# Reshaping a nanobody against a bacterial acyl-CoA hydrolase

Target, acyl-CoA hydrolase: MTEVKGKTANESRVFKTSRVFPTDLNDHNTLFGGKILAEMDMVASISASRHSRKECVTASMDWVDFLHPVRSSDCVSYESFVIWTGRTSMEVFVKVVAEDLISGEKRIAATSFVTFVALSKENNPVPVPRVTCRTASYT

Starting nanobody: DVQLQESGGGLVQAGGSLRLSCAASGSISSFDVMGWWRQAPGKEREFVARINIGGIKRLADSVKGRFTISIDSAENTLALQMNRLKPEDTAVYYCFAVDSGSYWGQGTQVTVSS

The site lies mostly on strands, where target Phe81, Ile83, Trp84, Phe93 and Phe113 form a hydrophobic surface. Around it lie target Trp63 and the charged Arg13, Asp65 and Lys95. The binder approaches with its three CDR loops and part of its framework.

All structures and binding outcomes here are computed predictions, not measurements. Mutations are always in the binder, and numbering is sequential along each chain.

## p.Arg58His/p.Leu59Ile

In CDR2, Arg58 rests on target Trp63 and forms a salt bridge with target Asp65; Leu59 grazes that tryptophan. Is this variant likely to gain or lose affinity?

Result: Likely neither, so the starting design stays. His58 contacts both target residues and hydrogen-bonds to the aspartate, plausibly compensating for the salt bridge. Ile59 makes no lasting contact.

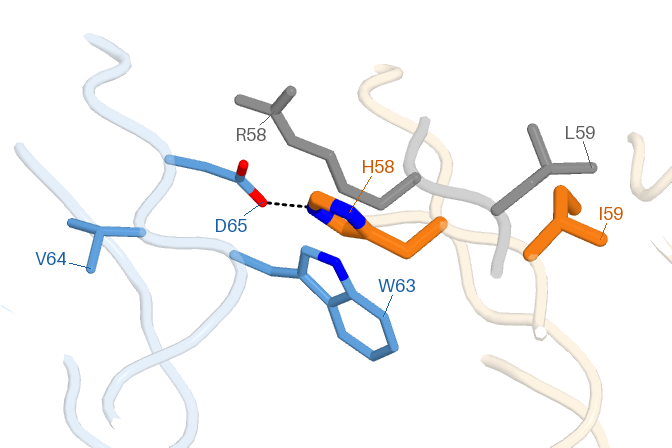
Mutations p.Arg58His/p.Leu59Ile (old side chains gray, new orange) with target Trp63 and Asp65 (blue). These views use one predicted model apiece and draw its polar contacts as dashes; the discussion ignores those that don't recur across predictions.

## p.Ile53Trp/p.Gly101Leu

Ile53 in CDR2 brushes target Leu67 and Ile108, and Gly101 in CDR3 brushes target Phe81. Would these mutations impair recognition?

Result: Yes, recognition is predicted to suffer. Trp53 reaches target His68 and Ile108, while Leu101 only skims target Arg13. These contacts do not explain the decline.

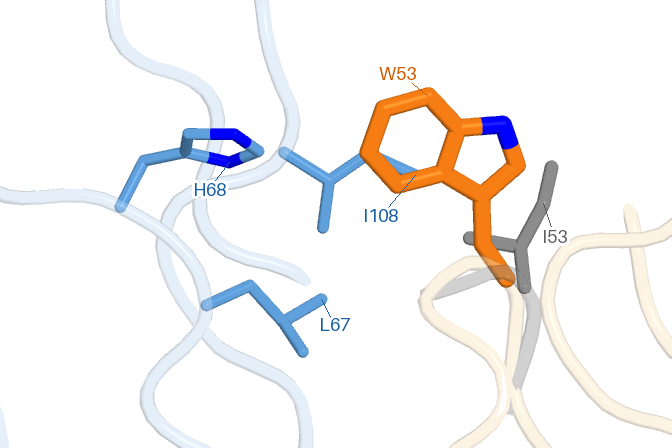
Mutation p.Ile53Trp with target Leu67, His68 and Ile108.

## p.Arg58Leu/p.Ser102Tyr

Binder Arg58 engages target Trp63 and Asp65; Ser102 in CDR3 lies against target Ile83. Is this variant stronger or weaker than the running best?

Result: Weaker, as modelled. Leu58 keeps the tryptophan contact but loses the aspartate. Tyr102 meets target Ile83, Cys133 and Arg134, and the binder shifts. Either the lost polar partner or the added bulk could be responsible.

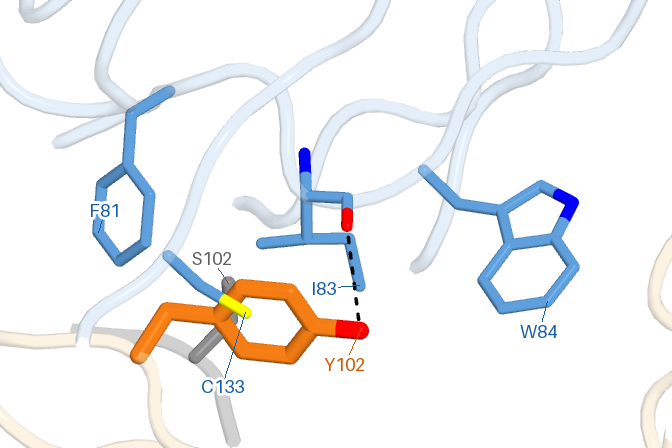
Mutation p.Ser102Tyr with target Ile83 and Cys133.

## p.Asn52Ile/p.Tyr103Lys

Asn52 in CDR2 hydrogen-bonds to target Thr111; Tyr103 in CDR3 grazes target Cys133, Arg134 and Thr135. Is affinity likely to rise or fall?

Result: Likely to fall. Ile52 lies against target Asp65 and Leu67, and Lys103 hardly engages. Replacing a hydrogen-bonding group with hydrocarbon beside a carboxylate may be costly.

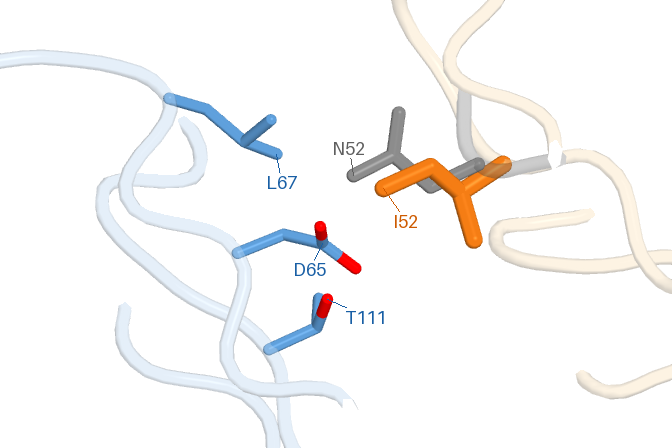
Mutation p.Asn52Ile with target Asp65, Leu67 and Thr111.

## p.Arg58His/p.Ser102Ala

Binder Arg58 contacts target Trp63 and Asp65, and binder Ser102 contacts target Ile83. Is it true that this pair would impair recognition?

Result: No, predicted recognition improves, and this becomes the running best. His58 and binder Asn52 hydrogen-bond to target Asp65, while Ala102 stays against target Ile83. Since His58 brought no gain alongside Ile59, alanine is the likelier contributor, perhaps because a methyl group suits its nonpolar neighbor.

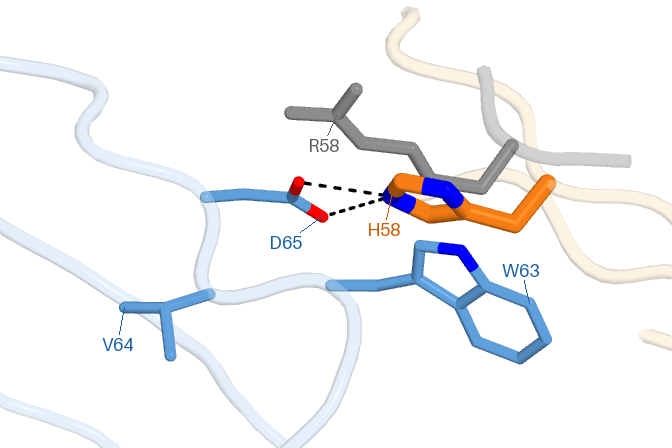
Mutation p.Arg58His with target Trp63 and Asp65.

## p.Asp32Tyr/p.Asp99Gly

Asp32 in CDR1 forms a salt bridge with target Lys95; Asp99 in CDR3 skims target Phe81, Phe93 and Lys95. Does replacing both give a stronger or weaker binder?

Result: A weaker one, by prediction. Tyr32 covers target Phe93, Lys95 and Ile108, hydrogen-bonding to the lysine, while Gly99 grazes target Phe81. In this setting, broader contact may not repay the lost salt bridge or a looser loop.

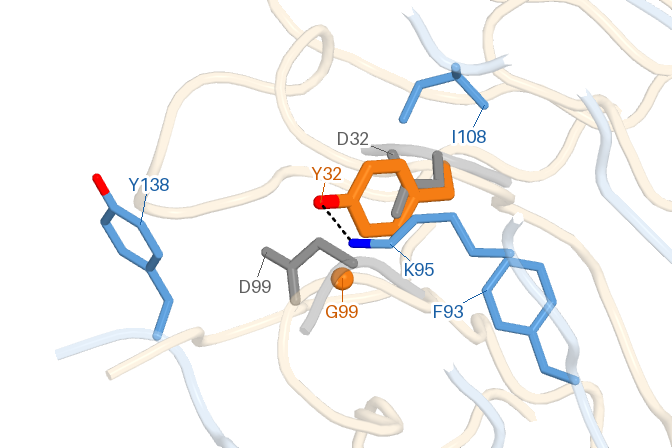
Mutations p.Asp32Tyr/p.Asp99Gly with target Phe93, Lys95 and Ile108.

## p.Asp32Glu/p.Ile56Asn

Binder Asp32 pairs with target Lys95, and Ile56 in CDR2 leans on target Asp65 and Leu67. Is a gain or a loss of affinity more likely?

Result: A loss is expected. Glu32 touches target Ile108 but forms no salt bridge, and Asn56 finds no steady partner. Both lost interactions probably matter.

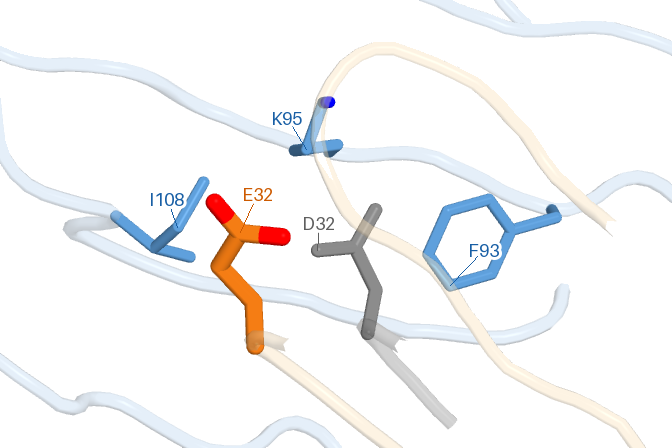
Mutation p.Asp32Glu with target Lys95 and Ile108.

## p.Arg50Leu/p.Leu59Ile

In CDR2, Arg50 lies against target Trp63 and Phe113, and Leu59 just reaches the tryptophan. Would this pair harm recognition?

Result: No, computed recognition improves, giving a new running best. Leu50 keeps both aromatic contacts, plausibly without the cost of burying a charge. Ile59 has no steady contact and appeared earlier in a neutral variant, so leucine is the more probable cause.

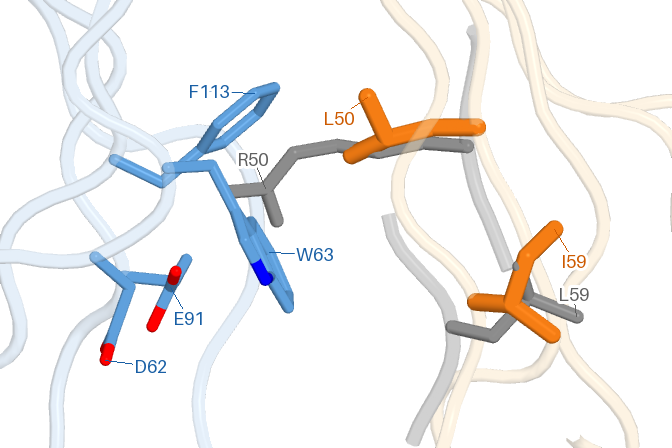
Mutations p.Arg50Leu/p.Leu59Ile with target Trp63 and Phe113.

## p.Leu50His/p.Ile56Val/p.Ala102Ser

Leu50 contacts target Trp63 and Phe113, Ile56 contacts target Asp65 and Leu67, and Ala102 contacts target Ile83. Is this variant stronger or weaker than the running best?

Result: Predicted to be weaker. His50 and Ser102 keep the same partners but are more polar, and the shorter Val56 loses target Leu67. Together they may match the hydrophobic surface less well.

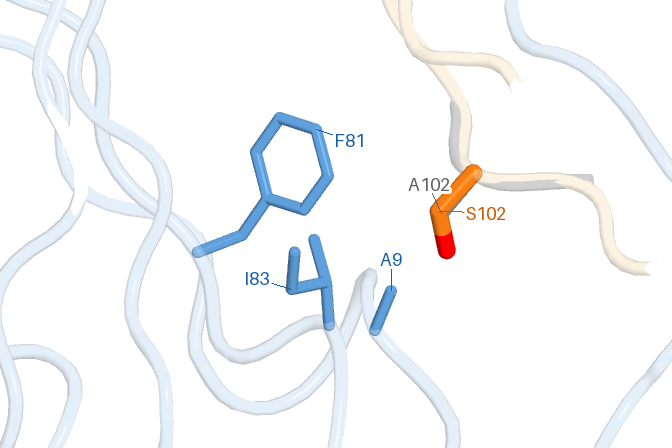
Mutation p.Ala102Ser with target Phe81 and Ile83.

## p.Asp32Gly/p.Ile56Arg/p.Gly101Asp

Asp32 touches target Phe93 and pairs with target Lys95. Ile56 rests on target Asp65 and Leu67, and Gly101 skims target Phe81 and Ala136. Is affinity likely to rise or fall?

Result: Likely to fall sharply. Asp101 gains salt bridges to target Arg13 and Arg134, but Gly32 loses contact and Arg56 retains very little. The new charge pairs apparently cannot offset those losses.

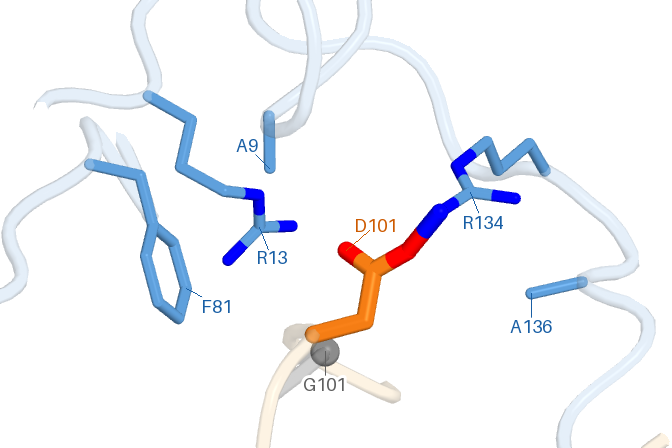
Mutation p.Gly101Asp with target Arg13 and Arg134.

## p.Phe96Pro/p.Ser100Glu

In CDR3, Phe96 sits against target Ile83 and Phe113, while the Ser100 backbone hydrogen-bonds to target Arg13. Would these mutations impair recognition?

Result: Yes, according to the prediction. Glu100 preserves the backbone bond, but Pro96 makes no stable contact. Losing the ring, or constraining the backbone with proline, probably explains the decline.

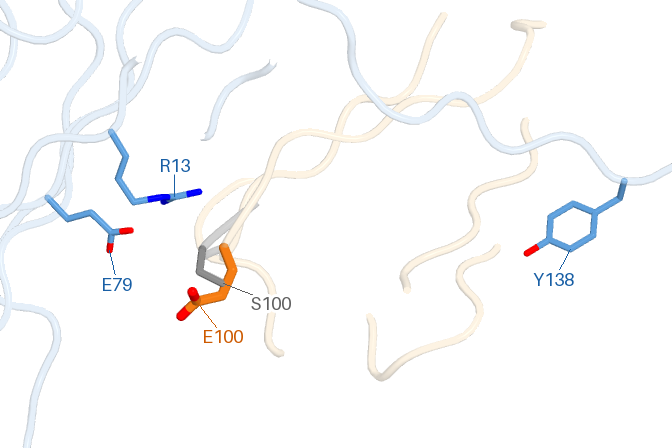
Mutation p.Ser100Glu with target Arg13 and Glu79.

## p.Asp32Glu/p.Phe96Tyr/p.Tyr103Met

Asp32 engages target Phe93 and Lys95, Phe96 engages target Ile83 and Phe113, and Tyr103 touches target Ala136. Is the variant a stronger or weaker binder?

Result: Far weaker, as modelled. Glu32 keeps the salt bridge and Met103 meets target Arg134, but Tyr96 loses target Phe113. Its hydroxyl may fit this nonpolar patch poorly, though the three effects cannot be separated.

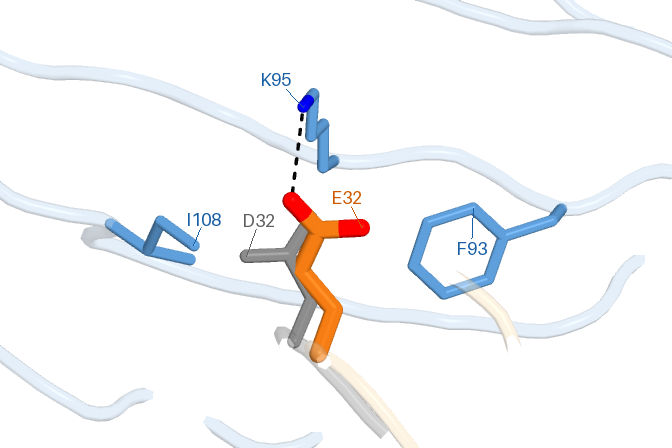
Mutation p.Asp32Glu with target Phe93, Lys95 and Ile108.

## p.Ile28Val/p.Asp32Tyr/p.Asp99Gly

Ile28 in CDR1 has no steady target contact. Asp32 meets target Phe93 and Lys95, and Asp99 grazes target Phe81 and Phe93. Is this variant likely to gain or lose affinity?

Result: Likely to gain, and it becomes the running best. Tyr32 spans target Phe93, Lys95 and Ile108 and hydrogen-bonds to the lysine; Val28 and Gly99 add no contacts. The Tyr32/Gly99 pair fared worse earlier, so its value may depend on Val28 or the Leu50/Ile59 background. The contacts do not settle which.

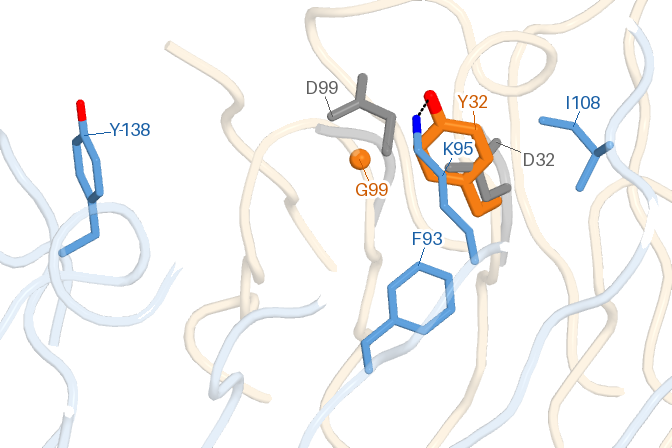
Mutations p.Asp32Tyr/p.Asp99Gly with target Phe93, Lys95 and Ile108.

## p.Tyr32Phe/p.Gly54His/p.Ser100Arg

Tyr32 hydrogen-bonds to target Lys95, Gly54 in CDR2 brushes target Leu67, and the Ser100 backbone bonds to target Arg13. Would these mutations harm recognition?

Result: Yes, predicted recognition suffers badly. No reliable binding arrangement emerges, so new contacts are unknown. The missing hydroxyl, crowding at position 54 and repulsion from target Arg13 are all possible causes.

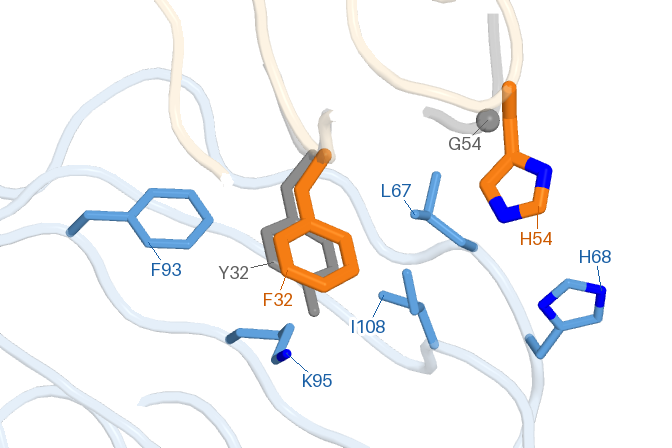
Mutations p.Tyr32Phe/p.Gly54His with target Leu67, Phe93 and Lys95.

## p.Gly54Ala/p.Val98Ala

Gly54 skims target Leu67, while Val98 in CDR3 nestles among target Phe81, Phe93 and Phe113. Is this variant stronger or weaker than the running best?

Result: Much weaker, by prediction. Ala98 retains only target Phe93, the binder shifts, and binder Tyr32 loses its hydrogen bond. Alanine seems too small for the aromatic cluster, although losing glycine at 54 may also contribute.

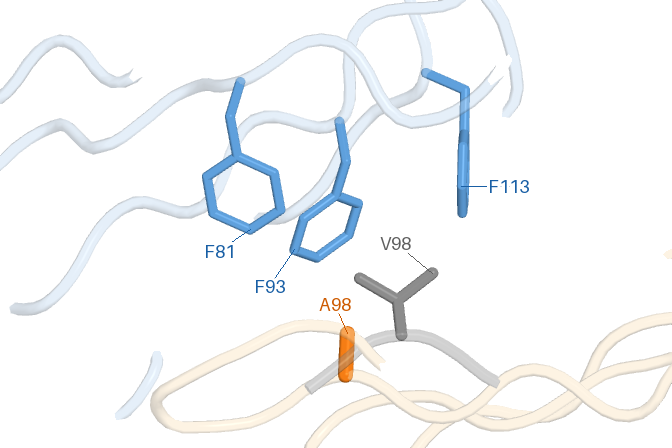
Mutation p.Val98Ala with target Phe81, Phe93 and Phe113.

## The resulting design

The overall best carries p.Ile28Val/p.Asp32Tyr/p.Arg50Leu/p.Arg58His/p.Leu59Ile/p.Asp99Gly/p.Ser102Ala. It is predicted to bind far better than the starting nanobody, with a confidently modelled interface.

Final sequence: DVQLQESGGGLVQAGGSLRLSCAASGSVSSFYVMGWWRQAPGKEREFVALINIGGIKHIADSVKGRFTISIDSAENTLALQMNRLKPEDTAVYYCFAVGSGAYWGQGTQVTVSS

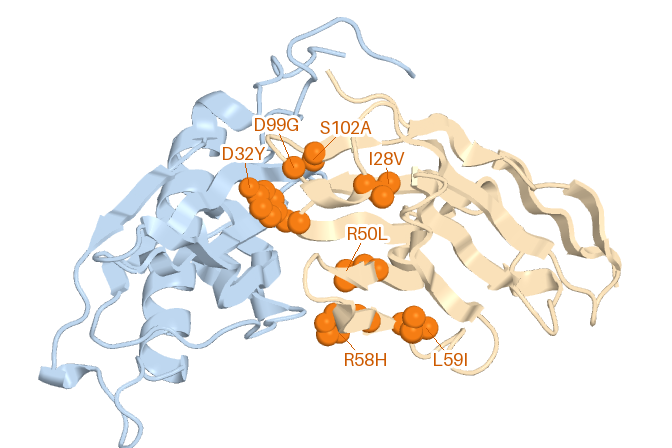
The final complex, with the target pale blue, the binder pale orange and side chains that differ from the start as orange spheres.

## What this target wants

The predictions favor a nonpolar center: binder Val98 among the target's phenylalanines, Leu50 against target Trp63, a small Ala102 against target Ile83, and phenylalanine retained at 96. Binder Val33 and framework Trp37, Phe47 and Trp104 also cover target aromatic rings.

At the edges, they favor hydrogen-bond donors at binder 52 and 58 for target Asp65, and isoleucine at 56 to reach target Leu67. Tyrosine at 32 supplies both a ring and a hydrogen bond to target Lys95, but is favored only in company with the other retained mutations.

They disfavor variants that shrink Val98, add polarity to the center, put bulk at 102, or replace the binder's glycines at 54 and 101, even when new salt bridges appear. Because every variant combines mutations, these preferences for individual positions remain inferences.